Side-chain replacements in a minibinder directed at GrpE

The target was protein GrpE from an unclassified member of candidate division Zixibacteria: MYCSGIKVAKKLHPAAELAALKTGQEKTPAVAELEDRYLRLAAEFDNYKKRTARQYAEVVKNANEELIQDILGVIDDFDRAMQSVTPADAQGQPALDTFLSGMKMIYDKLMGVLKGRGVIQFEAMGQPFDPQFHDAVMQLPSEADEGTVIGVISPGYMLNDKVIRHAKVIVASSKQEK

The starting design was a 64-residue minibinder: SDLLDDLEDRFEDLREYMEEYEAGPSGDGDERRPLERLVEFFARAFDALVRALRRARRAERRRR

Backbone model:
């Protein structure tokens, strides 16, 4: 409630008072103080609205990120299943080929939804290990330089500019000589 | 949310395709065994998707 006498967006009284001030009418200290309080309150309310909208957007963003992370596991399962059958294996098996084709279409639609929301799978193989993008789950001796990604267990993903899942990688260990 | 709605649509696509397939192709000898393995494998991925969508809908309801 309020408001005994003050209603924010429904009156033109502030504009009328400003017009009167422009015509050179005497401005009392009380009127000037009320105008200053009104402007401060309006600014404070605008800041509150912006802050609340930003907080709400962040909550929604975090919920989407969690859902996307759960879906990435499903994508891994789809990838594994489809990679278990080569095109040559499917050739000459019409029912198997037909099923895989339908699954591929559904998979592509699912990936399209994620891609439309800014989900990108990034390349890890052959890159220097970077803890911002990679989780090293194993180290193996290799001729590659120490710290180079020499295997990828599961792909990593970004949502816009944020890494939402690190690639699980195998990295080259310390050189054998030392 | 718009993302959750889109993902639920993909769930319905998958559910319908899996049901259509279980109803149809059960008689083709040698093709059936590899196919059944793949269908079972995808069925597990499907269950994971259902669980993810349920969690998201519950979380959304808590936020009103």
């Amino acid at each position: 409630m309020y408001c005994s006498g003050i209603k924010v967006a429904k009156k033109l009284h502030p504009a009328a008072e400003l017009a009167a001030l422009k015509t050179g009418q005497e401005k009392t200290p009380a009127v000037a103080e009320l105008e200053d309080r009104y402007l401060r309150l309006a600014a404070e309310f605008d800041n509150y609205k912006k802050r609340t909208a930003r907080q709400y957007a962040e909550v929604v963003k975090n919920a989407n990120e969690e859902l996307i992370q759960d879906i990435l596991g499903v994508i891994d399962d789809f990838d594994r299943a489809m990679q278990s059958v080569t095109p040559a294996d499917a050739q000459g098996q019409p029912a198997l080929d037909t099923f895989l084709s339908g699954m591929k279409m559904i998979y592509d639609k699912l990936m399209g939804v994620l891609k439309g929301r800014g989900v990108i799978q990034f390349e890890a193989m052959g890159q220097p290990f970077d803890p911002q993008f990679h989780d090293a789950v194993m180290q193996l001796p290799s001729e590659a330089d120490e710290g180079t990604v020499i295997g990828v267990i599961s792909p990593g993903y970004m949502l816009n500019d944020k890494v939402i899942r690190h690639a699980k990688v195998i990295v080259a260990s310390s050189k054998q000589e030392k | 949310s718009d993302l959750l709605d889109d993902l639920e649509d993909r769930f319905e696509d998958l559910r319908e395709y899996m049901e259509e397939y279980e109803a149809g192709p059960s008689g083709d000898g040698d093709e059936r065994r590899p196919l059944e393995r793949l269908v079972e494998f995808f069925a597990r991925a499907f269950d994971a998707l259902v669980r993810a969508l349920r969690r998201a809908r519950r979380a959304e309801r808590r936020r009103r």

The site was a largely helical surface on which hydrophobic target residues, including Leu67, Phe78, Phe99 and Met103, lay alongside the charged Asp70, Lys109 and Arg117. The binder covered it with two helices. All structures were computed, and so were all effects on binding, with nothing measured experimentally. Each mutant was made from, and compared with, the best design so far, called the template.

The predicted effect of D6E/L35F/F42L was a large reduction in target engagement. In the template, binder Asp6 formed a salt bridge with target Arg117, while Leu35 and Phe42 on the second helix both met target Phe99. The mutant could not be placed reliably. Charge and hydrophobicity were conserved, suggesting that shape mattered, although no single replacement could be blamed.

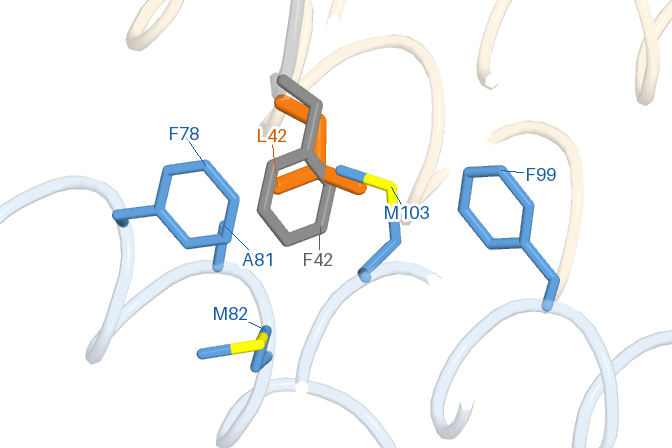
F42L is shown near target Phe78, Phe99 and Met103, with the old side chain gray, the new one orange and target residues blue. Throughout, dashed lines are the polar contacts of just the one model drawn; the text counts only contacts that most of the models share.

A45P yielded a binder expected to grip the target far less firmly. Binder Ala45 had rested against target Phe78, and with proline no dependable binding mode emerged. Proline lacks a backbone amide hydrogen and can bend a helix, which this particular sequence may have accommodated poorly.

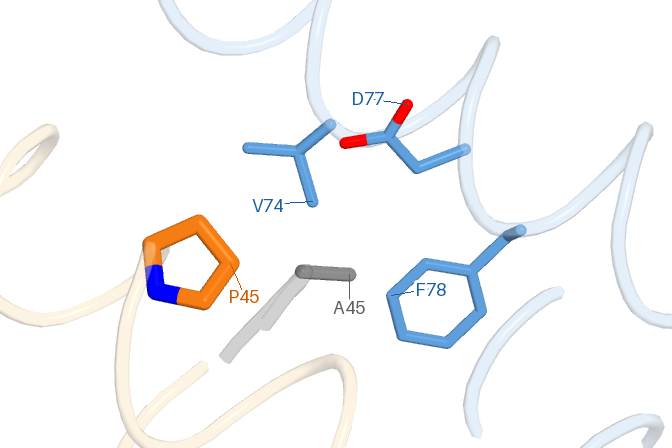
A45P is overlaid on the template's pose beside target Val74, Asp77 and Phe78.

The L7V/E31Q/A56V mutant was predicted to bind much less strongly. Binder Leu7 had touched target Leu67, Ile71 and Val113, binder Ala56 also met Leu67, and the binder's loop residue Glu31 lay against target Gln93. The mutant's placement was uncertain. Valine favors helices less than leucine or alanine does, and may also have fitted poorly around Leu67.

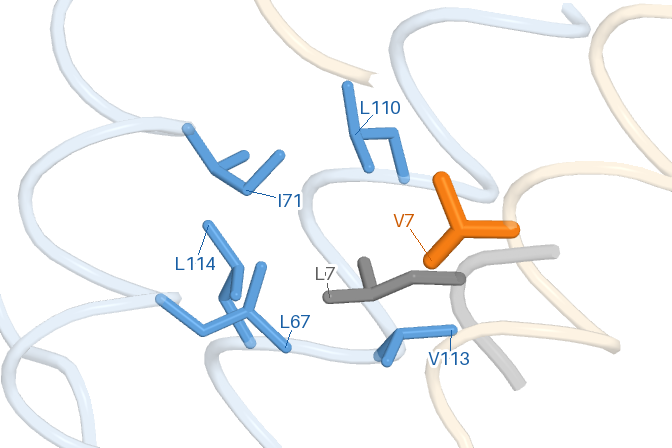
L7V is overlaid on the template's pose near target Leu67, Ile71 and Val113.

Following L14F, the binder was computed to bind more tightly, and this mutant became the template. On the first helix, Phe14 contacted target Phe78, Met103 and Ile106, just as leucine had. The larger aromatic side chain presumably filled the same hydrophobic patch more fully.

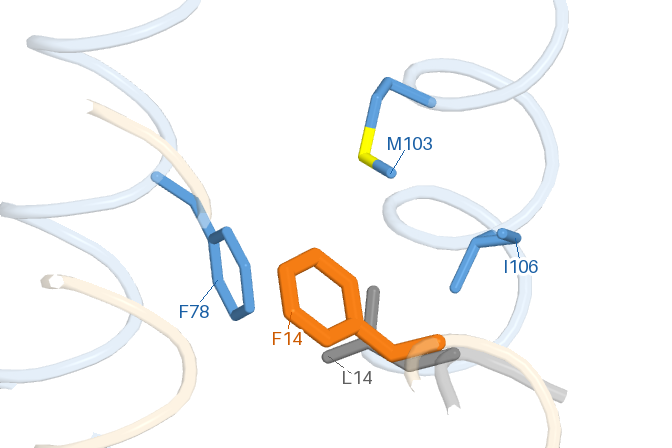
L14F is shown with target Phe78, Met103 and Ile106.

Against this new template, L4N/A52Y had far weaker predicted binding. Binder Leu4 had leaned on target Leu67, while binder Ala52 only grazed Leu67, Asp70 and Ile71. No convincing complex was obtained. Polar asparagine may have been a poor partner for Leu67, or tyrosine too bulky for the space alanine left.

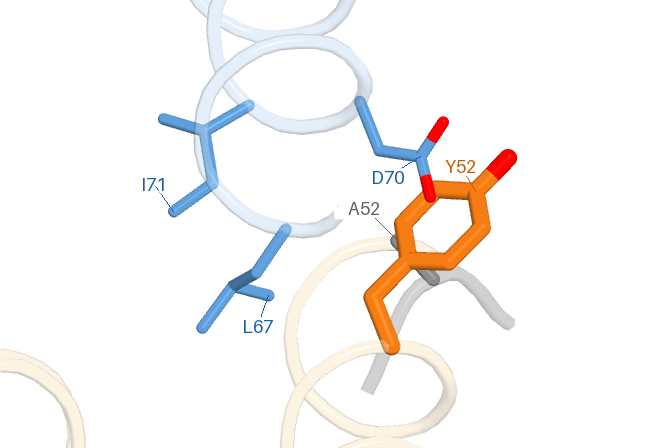
A52Y is shown with target Leu67, Asp70 and Ile71.

L3K/F14Y/M18F sharply reduced modelled target engagement. Binder Leu3 had nestled among target Asn64, Leu67, Ile68 and Arg117, and binder Phe14 and Met18 both adjoined target Met103. The new contacts could not be established. A positive charge near Arg117, a hydroxyl in a nonpolar patch and a rigid ring at position 18 were all plausible causes.

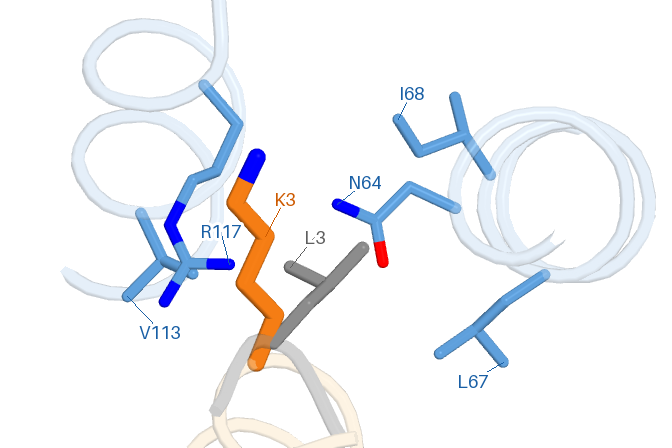
L3K is overlaid on the template's pose near target Asn64, Leu67, Ile68 and Arg117.

Y21T gave a binder predicted to hold the target much less firmly. Thr21, on the first helix, still touched target Phe99 as tyrosine had, but binder Met18 lost contact with target Met103. The broad ring may have covered Phe99 better and supported the neighboring packing.

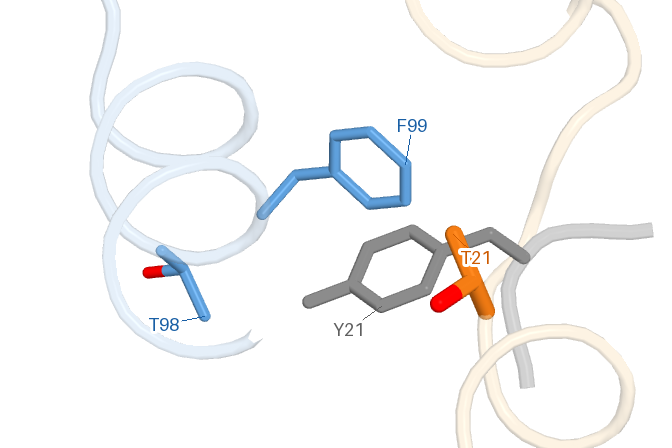
Y21T is shown with target Thr98 and Phe99.

The L3V/F14A mutant was expected to bind far less strongly. Both replacements shortened hydrophobic side chains on the first helix, one facing target Leu67 and Ile68, the other target Phe78, Met103 and Ile106. The binder had no well-defined position, perhaps because it could bury less nonpolar surface.

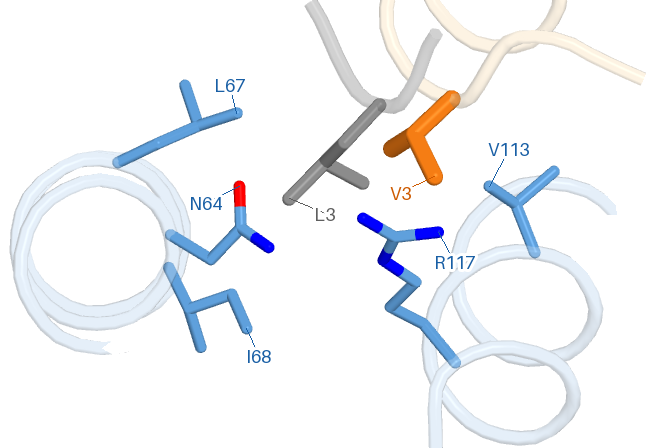
L3V is shown with target Asn64, Leu67, Ile68 and Arg117.

After D6Q/F41W, computed binding was much less tight. Neutral glutamine could not reproduce the salt bridge between binder Asp6 and target Arg117, and tryptophan added bulk where binder Phe41 met target Ala81. Either could have been responsible, and there was no trustworthy structure to inspect.

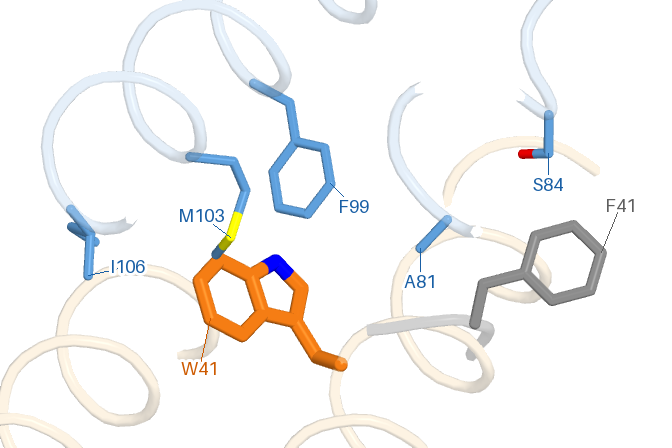
F41W is overlaid on the template's pose with target Ala81, Ser84 and Phe99.

Relative to the template, F42P/A45P/A52I was a weaker binder in the prediction. Binder Phe42 had contacted target Phe78, Ala81, Met82, Phe99 and Met103, whereas Pro42 merely brushed Met103. Binder Pro45 lay against target Asp77 and Phe78, and Ile52 reached target Asp70 and Ile71. These contacts apparently did not offset the missing ring and the separation of binder Met18 and Val39 from target Met103 and Phe99, respectively.

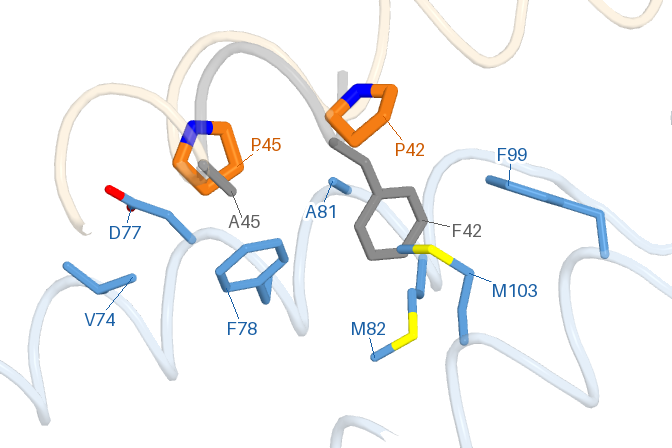
F42P/A45P is shown with target Asp77, Phe78, Ala81, Phe99 and Met103.

E31I/F41M/R55Y lowered predicted engagement. Binder position 31 made no lasting contact in either form, and Met41 reached target Arg80 and Ser84 in addition to Ala81. Binder Tyr55, however, scarcely met target Asp70, with which arginine had formed a salt bridge. Losing that charge pair may have outweighed the added packing.

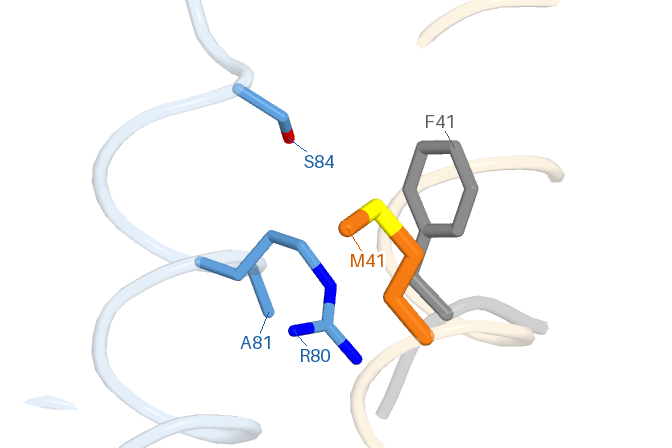
F41M is shown with target Arg80, Ala81 and Ser84.

Y21A/F42Y produced a binder with a looser modelled grip. Binder Ala21 still touched target Phe99, and Tyr42 kept the partners of phenylalanine except target Met82. As with Y21T, binder Met18 parted from target Met103, consistent with a supporting role for Tyr21, although the added hydroxyl could also have contributed.

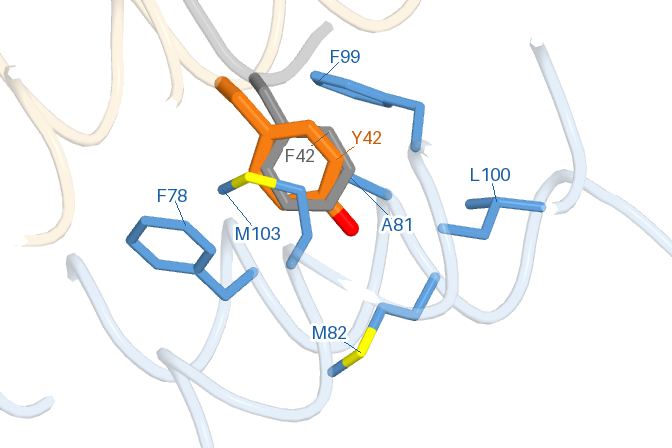
F42Y is shown with target Phe78, Met82, Phe99 and Met103.

The L7G mutant was computed to bind much less strongly. In this template, binder Leu7 sat against target Leu67, and without its side chain no reliable arrangement was found. Glycine removes hydrophobic surface and makes a helix more flexible, and either effect could explain the decline.

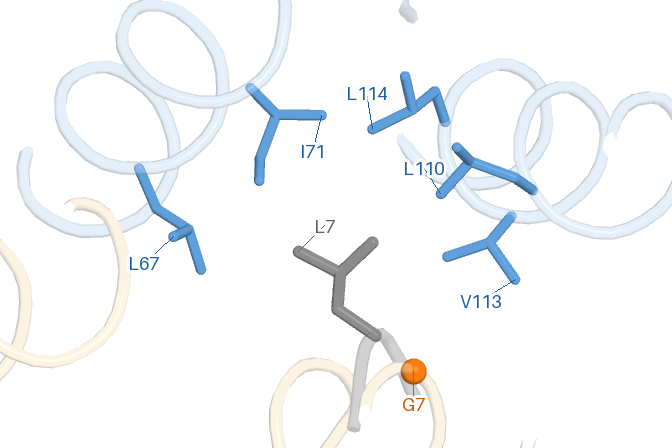
L7G is overlaid on the template's pose near target Leu67, Ile71 and Val113.

Following D2S/E8I/R10V, the binder was predicted to bind far more tightly, and all three replacements entered the template. Binder Ser2 kept the backbone hydrogen bond to target Arg117, and position 8 still had no persistent target contact. Val10 retained target Lys109 and Leu110 but no longer reached Val113. Elsewhere in the binder, Asp13 gained a salt bridge to Lys109, Ser1 a backbone hydrogen bond to Arg117 and Ala52 a contact with target Asp70, while Tyr17 lost its hydrogen bond to the target's Phe99 backbone. Removing arginine from beside Lys109 may have relieved repulsion and favored the new salt bridge, but R10V was not tested alone.

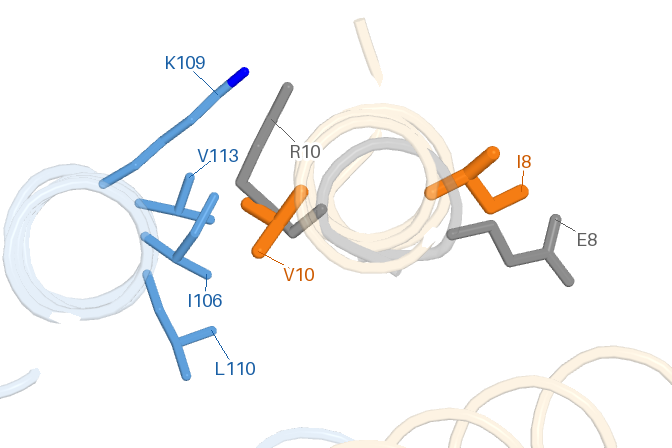
E8I/R10V is shown with target Ile106, Lys109, Leu110 and Val113.

Compared with that template, F14M/A45P had tighter predicted binding and was carried forward. Binder Met14 kept target Phe78, Met103 and Ile106, and Pro45 met target Asp77 and Phe78, as alanine had. Binder Tyr17 regained its hydrogen bond to target Phe99, and binder Pro34 and Leu35 picked up target Leu96 and Ala95, although binder Met18 left Phe99. Because A45P alone had been strongly unfavorable in the starting design, its effect seemed to depend on the surrounding sequence. Flexible methionine may have helped accommodate it, but the contacts did not settle this.

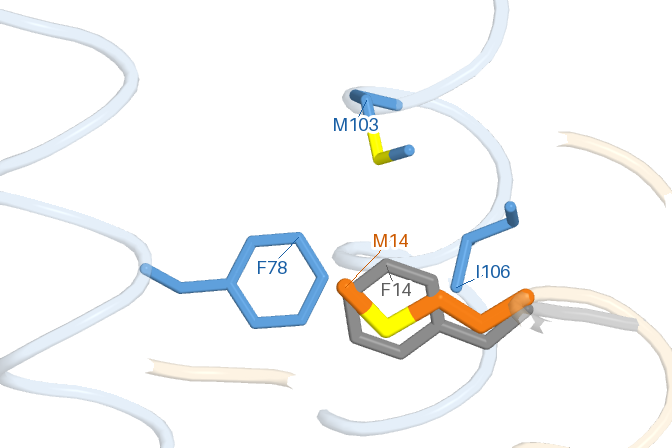
F14M is shown with target Phe78, Met103 and Ile106.

This mutant was the best design overall, carrying D2S/E8I/R10V/L14M/A45P relative to the start and predicted to bind far more strongly: SSLLDDLIDVFEDMREYMEEYEAGPSGDGDERRPLERLVEFFARPFDALVRALRRARRAERRRR

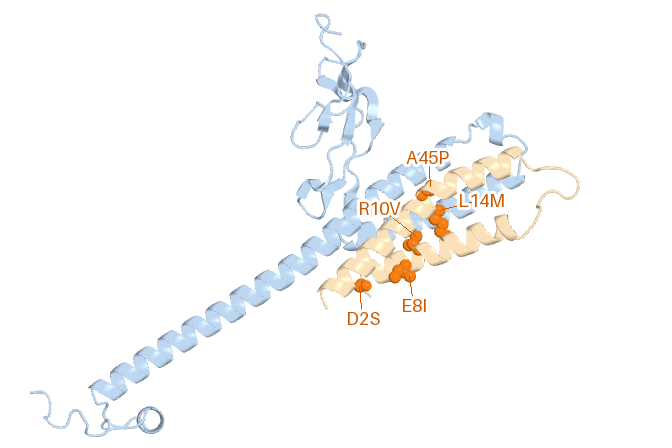
The final complex is shown with the target pale blue, the binder pale orange and side chains that differ from the start as orange spheres.

Overall, the predictions favored a hydrophobic face spanning both binder helices. Around target Phe78, Phe99 and Met103, this meant phenylalanine at binder position 42, tyrosine at 21, and phenylalanine or, alongside Pro45, methionine at 14, supported by Tyr17, Met18, Leu35 and Leu38. Around target Leu67, it meant leucines at binder positions 3, 4 and 7. The favored design paired binder Asp6, Asp13 and Arg55 with target Arg117, Lys109 and Asp70, respectively, and had an uncharged side chain at position 10.

The clearest things to avoid were stripping the side chain from binder Leu7 and shrinking Tyr21. Combined replacements also argued, less directly, against altering Leu3 or Phe42, placing alanine or tyrosine at 14, and giving up salt bridges. Proline at 45 was favored only in the final sequence context and should not be assumed to transfer to another.